Editing a nanobody against a 4'-phosphopantetheinyl transferase domain

The target was a 4'-phosphopantetheinyl transferase domain-containing protein from Liquorilactobacillus: MPLKVGVDLVTTARVKPLIDNQLAGFLQQFTANEQLEAAHCHDELLYFTERFAAKEAVLKSLNILIKREFFVEIETLNNGFGKPVPHISGSVKEIFTGKKLQQLDLSLSYENGFVIAIAVVN

The starting nanobody, numbered sequentially along its chain, was: QVQLQESGGGLVQAGGSLRLSCAASGHTSSRYVVGWFRQAPGKEREFVGAIHTLIGATSYADSVKDRFTISRDNAKNTVYLEMNNLKPEDTAVYYCAARKGGLRLSRDPDEYDYWGQGTQVTVSS

Co-folded model of the target and the binder:
């Protein structure tokens, strides 16, 4: 099985006006669990920027046309050790299994207002 | 441009219950987080709890957890603080406050930009 990679780079400056001015519409791209996690997070701007970048990176790794409804199907939550762990569902899951993929992993990094998300599938 | 008015304070015996209301008016659409704070004489203002009125998420101070409940009525632009099993140490002026931004249920009073006038709660022994 070929290794596939998706990468996305997102600035907190891009996300901030969505939170400040368009929150109700922006939230439609996040699961209820992601929203609840954000409500209790100390740096919600970073949280949202990371999850948005993660969704983009996963979709790019699958090489499919990005659609609004796919975003809520890619959920990244912190496990008991604070590590972000991706889960996919719905149509994205069907595409993933249809491509004979079995593993999805995610890495996030942040520096000076820039978030990078790297998704690896095989 | 947001105006907040608390009501429902008063005198209650220890073990009793009281419900406070925080009615909001003005341009409230971007201030989804409503916090409750209290201040006893000679003490700093302390966090009681908060609610995100869009998604319903709540957070509480440890000292009131399981005794106090925050709820909302978005049709009336009103947030409620239901206080049960009240204790003399709950005696304080209770304030509601609102903040702009995100989902985060901040415990820091300095992050809230609109405040009500306060309502007195007195719990007698």
């Amino acid at each position: 099985m070929p290794l596939k990679v998706g990468v996305d780079l997102v600035t907190t400056a891009r996300v901030k006006p969505l939170i400040d001015n368009q929150l109700a519409g922006f939230l439609q791209q996040f699961t209820a669990n992601e929203q609840l996690e954000a409500a209790h997070c100390h740096d919600e701007l970073l949280y949202f920027t990371e999850r948005f970048a993660a969704k983009e990176a996963v979709l790019k790794s699958l090489n499919i046309l990005i659609k609004r409804e796919f975003f809520v199907e890619i959920e990244t939550l912190n496990n008991g050790f604070g590590k972000p762990v991706p889960h996919i569902s719905g149509s994205v899951k069907e595409i993933f299994t249809g491509k004979k993929l079995q593993q999805l992993d995610l890495s996030l990094s942040y520096e000076n207002g820039f978030v990078i998300a790297i998704a690896v599938v095989n | 441009q947001v105006q907040l008015q608390e009501s429902g304070g008063g005198l209650v015996q220890a073990g009793g219950s009281l419900r406070l209301s925080c009615a909001a008016s003005g341009h409230t659409s971007s201030r989804y987080v409503v916090g409750w704070f209290r201040q006893a004489p000679g003490k700093e203002r302390e966090f009681v709890g908060a609610i995100h009125t869009l998604i319903g998420a709540t957070s509480y101070a440890d000292s009131v957890k399981d005794r106090f409940t925050i709820s909302r009525d978005n049709a009336k632009n009103t947030v409620y603080l239901e206080m049960n099993n009240l204790k003399p140490e709950d005696t304080a002026v209770y304030y509601c406050a609102a903040r702009k931004g995100g989902l985060r249920l901040s415990r820091d009073p300095d992050e809230y930009d609109y405040w009500g006038q306060g309502t007195q709660v007195t719990v007698s022994s």

Every structure and binding effect described here was predicted by computer, not measured.

The first variant made two edits in the nanobody's CDR3, R99E and R104F. R99 had only grazed the target's E44, while R104 lay against H42 and E44 and hydrogen-bonded to both. The calculation strongly disfavored the pair. No reliable pose emerged. An acid near E44 and the loss of arginine's polar side chain were both plausible causes.

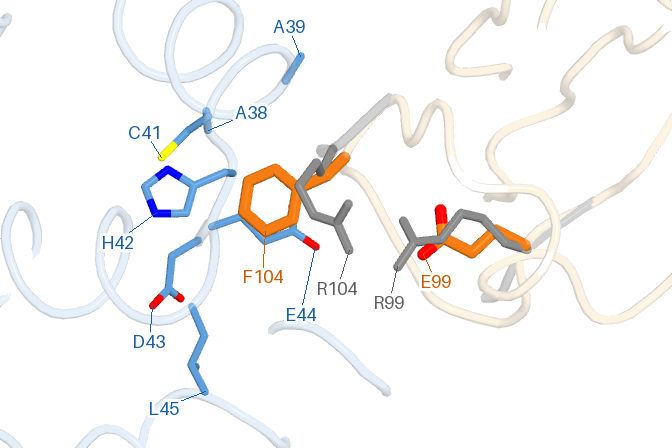
R99E and R104F overlaid on the earlier pose near target H42 and E44, with old side chains gray, new ones orange and target residues blue. In every panel, a dashed line is a polar contact in that particular model; only those that persist from model to model count as bonds in the text.

Next came S30R and L103I. S30 had no lasting contact, whereas L103, in CDR3, nestled among the target's L27, Q35, A38, A39 and F48, its backbone bonded to E44. This variant was favored and became the best design so far. R30 reached the backbone of target N21, and I103 kept leucine's contacts while also packing against E44. Either edit could have supplied the gain.

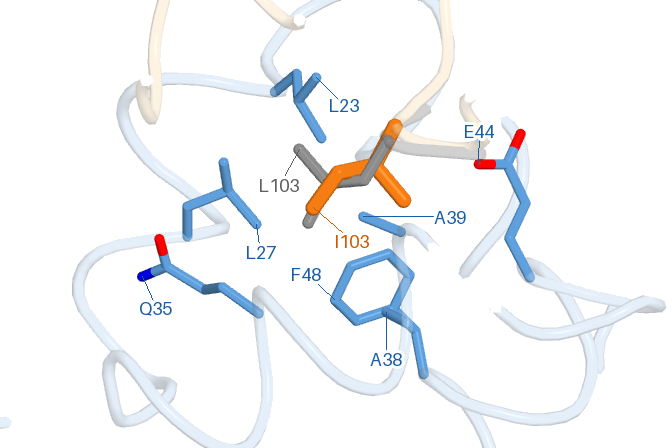
L103I among target L27, Q35, A38, A39, E44 and F48.

On that background, Y32E in CDR1 was combined with A57V in CDR2. Y32 had rested on target L23, and A57 had brushed L36 and A39. The result was heavily disfavored. V57 packed on L36, but E32 made no stable contact and R30 stopped packing on N21. A charge probably suited the greasy L23 poorly, though valine may have shared the blame.

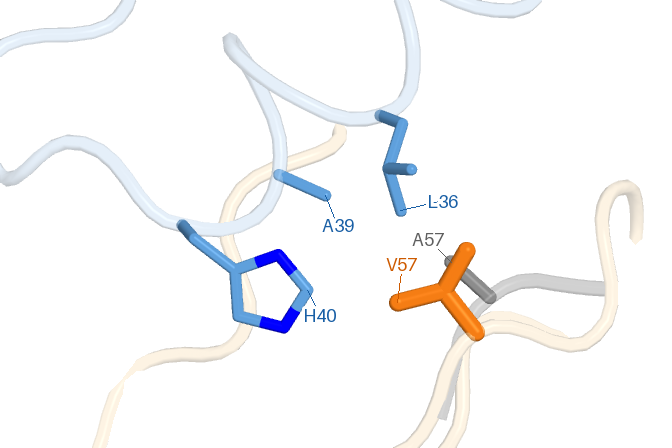
A57V beside target L36, A39 and H40.

R30W then replaced the CDR1 arginine that bonded to target N21. The calculation disfavored it. Tryptophan found no steady partner, suggesting that a long, flexible hydrogen-bond donor fitted this spot better than a rigid ring.

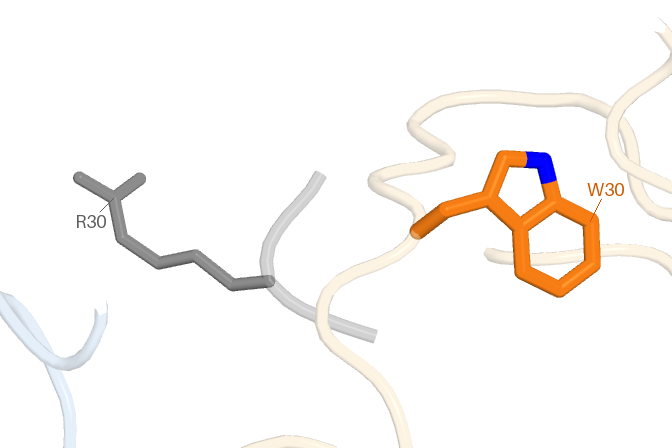
R30W, with the old binder overlaid on the new pose and no target residue near enough to draw.

Two conservative edits followed, I55L and R99K. I55, in CDR2, had packed on target Q35, and R99 by now formed a salt bridge with E44. The calculation was essentially indifferent, so neither was kept. L55 added L36, and Y32 reached L27, but K99 only skimmed E44, and packing on N21, A24 and A39 was lost elsewhere. Gains and losses may have cancelled.

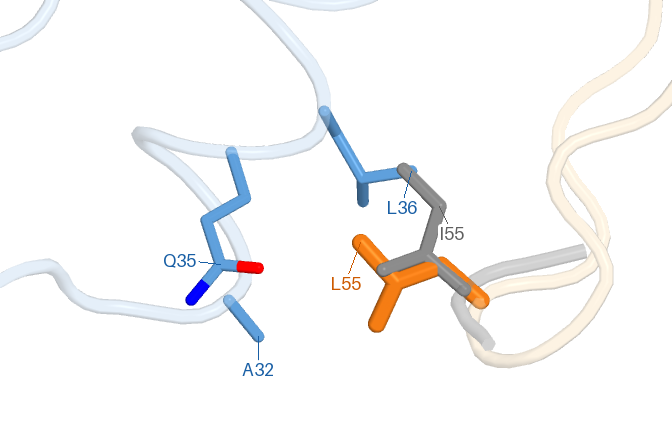
I55L near target A32, Q35 and L36, with the old binder overlaid on the new pose.

Another variant paired T58Y in CDR2 with G102E in CDR3. T58 had lightly touched target H40, and G102 sat at the edge of I19, L23 and E44. It was strongly disfavored, and the nanobody could not be placed with confidence. Glutamate may have crowded the space glycine left open, or been repelled by E44.

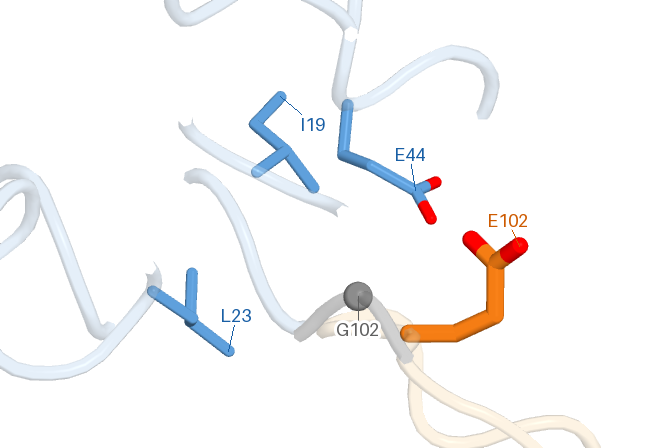
G102E beside target I19, L23 and E44.

H52A trimmed a CDR2 histidine that made only glancing contact with target L23. The calculation favored this single edit, making it the best design so far. Alanine had no steady contact itself, but the nanobody's L54 now packed on L23 and L27 as well as A24. Removing the ring probably let L54 settle onto that hydrophobic patch, outweighing packing lost by R30 and I103.

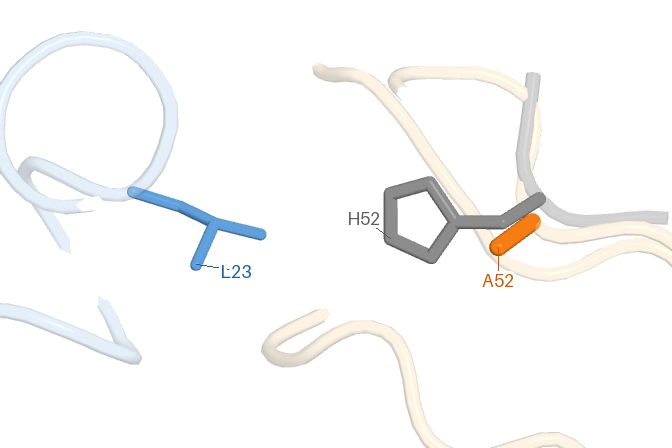
H52A next to target L23.

R99D and L105Y were then tried together in CDR3. R99 was bridged to target E44, while L105 packed on A39 and H40 and shared a backbone hydrogen bond with A39. The combination was sharply disfavored. With no dependable pose, I could only infer that aspartate repelled E44, or that tyrosine was too bulky to preserve the backbone pairing.

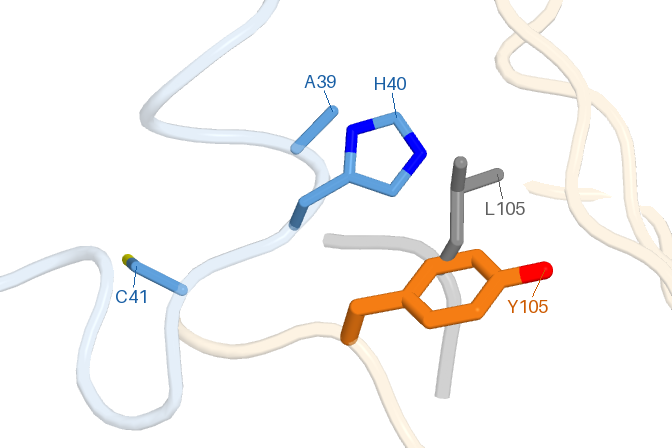
L105Y overlaid on the earlier pose near target A39, H40 and C41.

T58Y returned, this time with G102R. The backbone of T58 now bonded to target H40, and G102 still skirted I19, L23 and E44. This pair was disfavored. Y58 hardly reached H40. R102 packed on I19 and E44 and formed a salt bridge with D20, but came close to the positive K16. Meanwhile R99 lost its bridge to E44, and I103 its packing on A39, so the new contacts apparently came at a price.

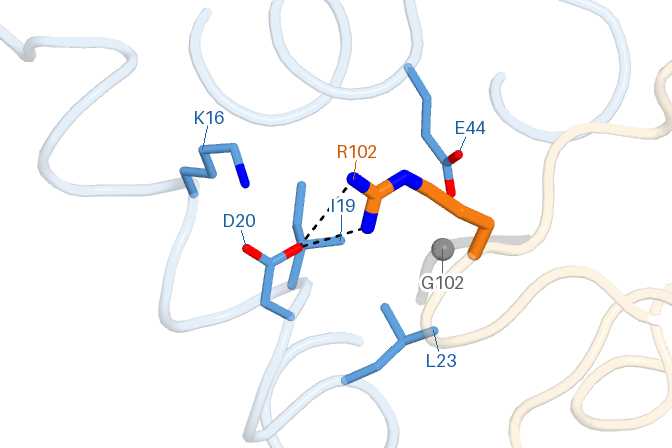
G102R among target K16, I19, D20, L23 and E44.

G102R was also made alone, replacing the same barely engaged glycine. Again the calculation disfavored it. The D20 bridge, the nearness to K16 and the losses at R99 and I103 all recurred, so arginine was sufficient to cause them. Since glutamate had also fared poorly here, glycine's small size or flexibility probably mattered more than the sign of the charge.

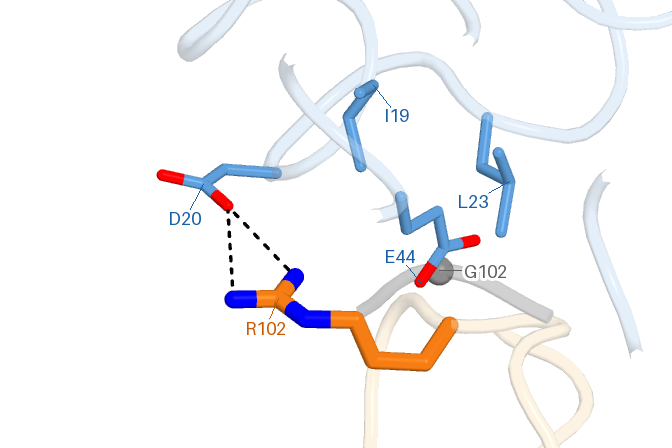
G102R near target I19, D20, L23 and E44.

I55T and R104Y came next. I55 had leaned on target Q35, and R104 had packed on E44 and bonded to it through its backbone. The variant was disfavored by a wide margin and gave no trustworthy pose. Threonine offered less nonpolar surface, and tyrosine removed a positive charge beside an acid; either could have been responsible.

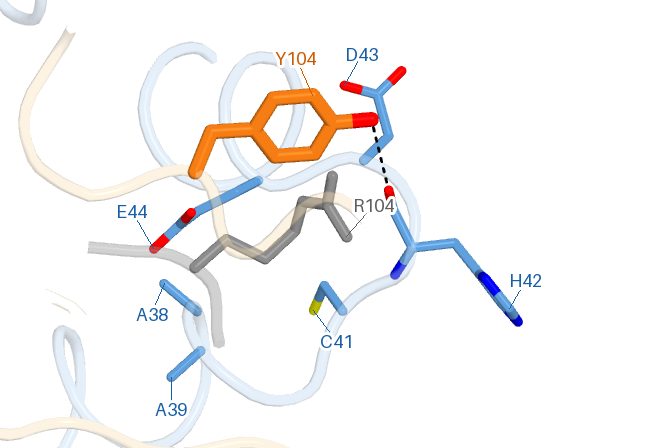
R104Y near target A39, C41, H42, D43 and E44.

Y32H was then combined with R99K. By this point Y32 had no steady contact, while R99 retained its salt bridge to target E44. The calculation favored the pair, and it became the best design so far. H32 packed on L23, and K99 made no lasting contact, showing that the bridge was dispensable here. The smaller ring may have fitted L23 better, although its effect was not isolated.

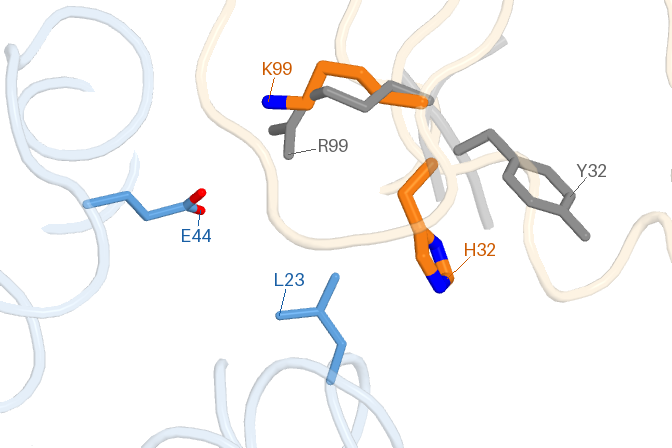
Y32H and R99K with target L23 and E44.

H32Y and I103L restored two starting residues. H32 had rested on target L23, and I103 on L27, Q35, A39 and F48. The reversal was disfavored. Y32 lost L23, and T58 lost its bond to H40, even though L103 added L23 and R104 bonded to the backbones of C41 and H42. This suggested that histidine, isoleucine or both seated the loops better.

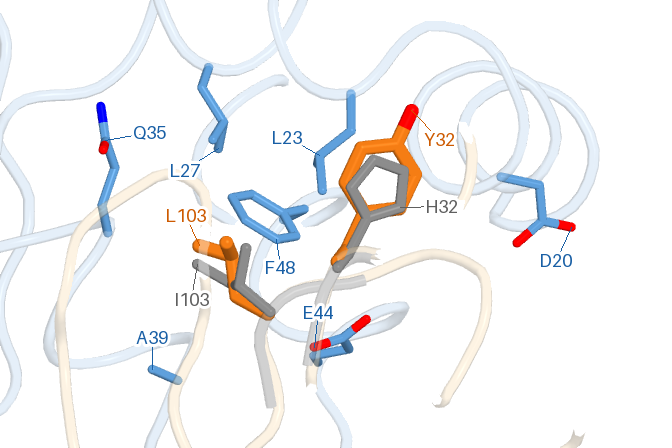
H32Y and I103L among target L23, L27, Q35, A39, E44 and F48.

T58Y was next paired with G101N. T58 had its backbone bond to target H40, and G101, in CDR3, had no regular partner. The variant was neither favored nor disfavored, and was not carried forward. Y58 gave up the bond while N101 packed on D20, possibly an even trade. Tyrosine's tolerance here pointed further toward position 102 in the earlier pairings.

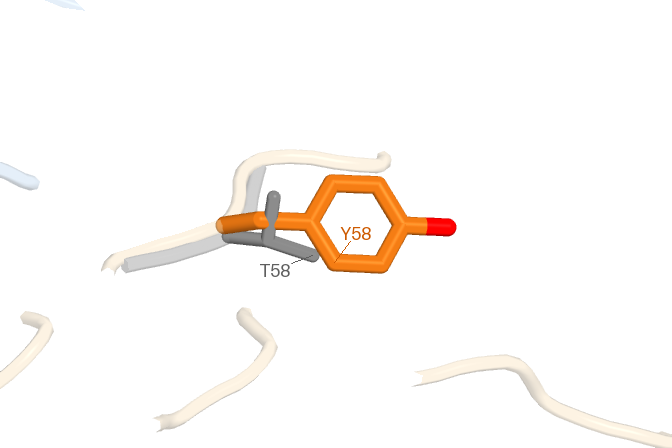
T58Y, with no target residue near enough to draw.

K99E and R104F changed a lysine with no steady contact and the arginine lying against target E44. The calculation disfavored them heavily. As with the first variant, no convincing pose was found. Replacing two positive residues with an acid and a ring likely left CDR3 poorly matched to this acidic stretch of the target.

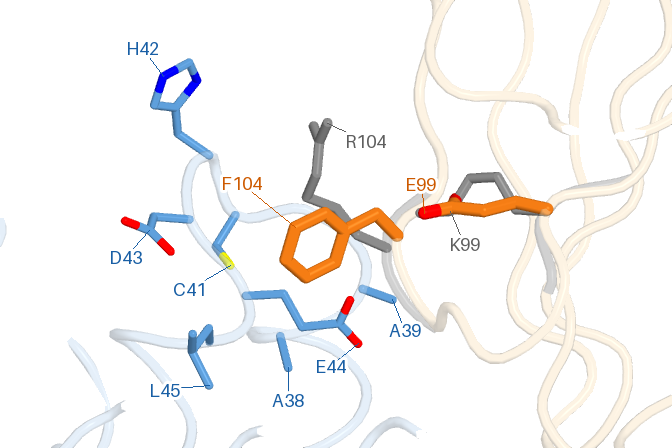
K99E and R104F overlaid on the earlier pose near target H42, D43 and E44.

The best design overall carried S30R, Y32H, H52A, R99K and L103I, and was strongly favored over the start, with a confidently predicted interface: QVQLQESGGGLVQAGGSLRLSCAASGHTSRRHVVGWFRQAPGKEREFVGAIATLIGATSYADSVKDRFTISRDNAKNTVYLEMNNLKPEDTAVYYCAAKKGGIRLSRDPDEYDYWGQGTQVTVSS

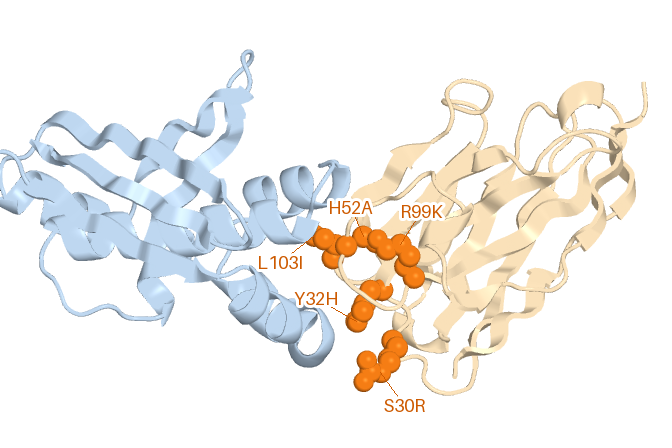
The final complex, with the target pale blue, the nanobody pale orange and the side chains that differ from the start as orange spheres.

So what did this target want? The predictions favored nonpolar side chains against its helices: the nanobody's I103 on L27, Q35, A39 and F48, L54 on L23, A24 and L27, and I55 on Q35. They favored a small residue at 52, apparently making room for L54, and a design with histidine at 32 covering L23. Backbone hydrogen bonds completed the interface, from I103 and R104 to target E44, from L105 to A39, and from T58 to H40.

The favored designs also kept arginine at 30 and 104, a positive residue at 99, glycine at 102 and leucine at 105. Tryptophan at 30 and arginine at 102 were each disfavored alone. Acids at 32, 99 or 102 and aromatic rings at 104 or 105 appeared only in strongly disfavored pairs, so the predictions argued for avoiding them without establishing the cost of each.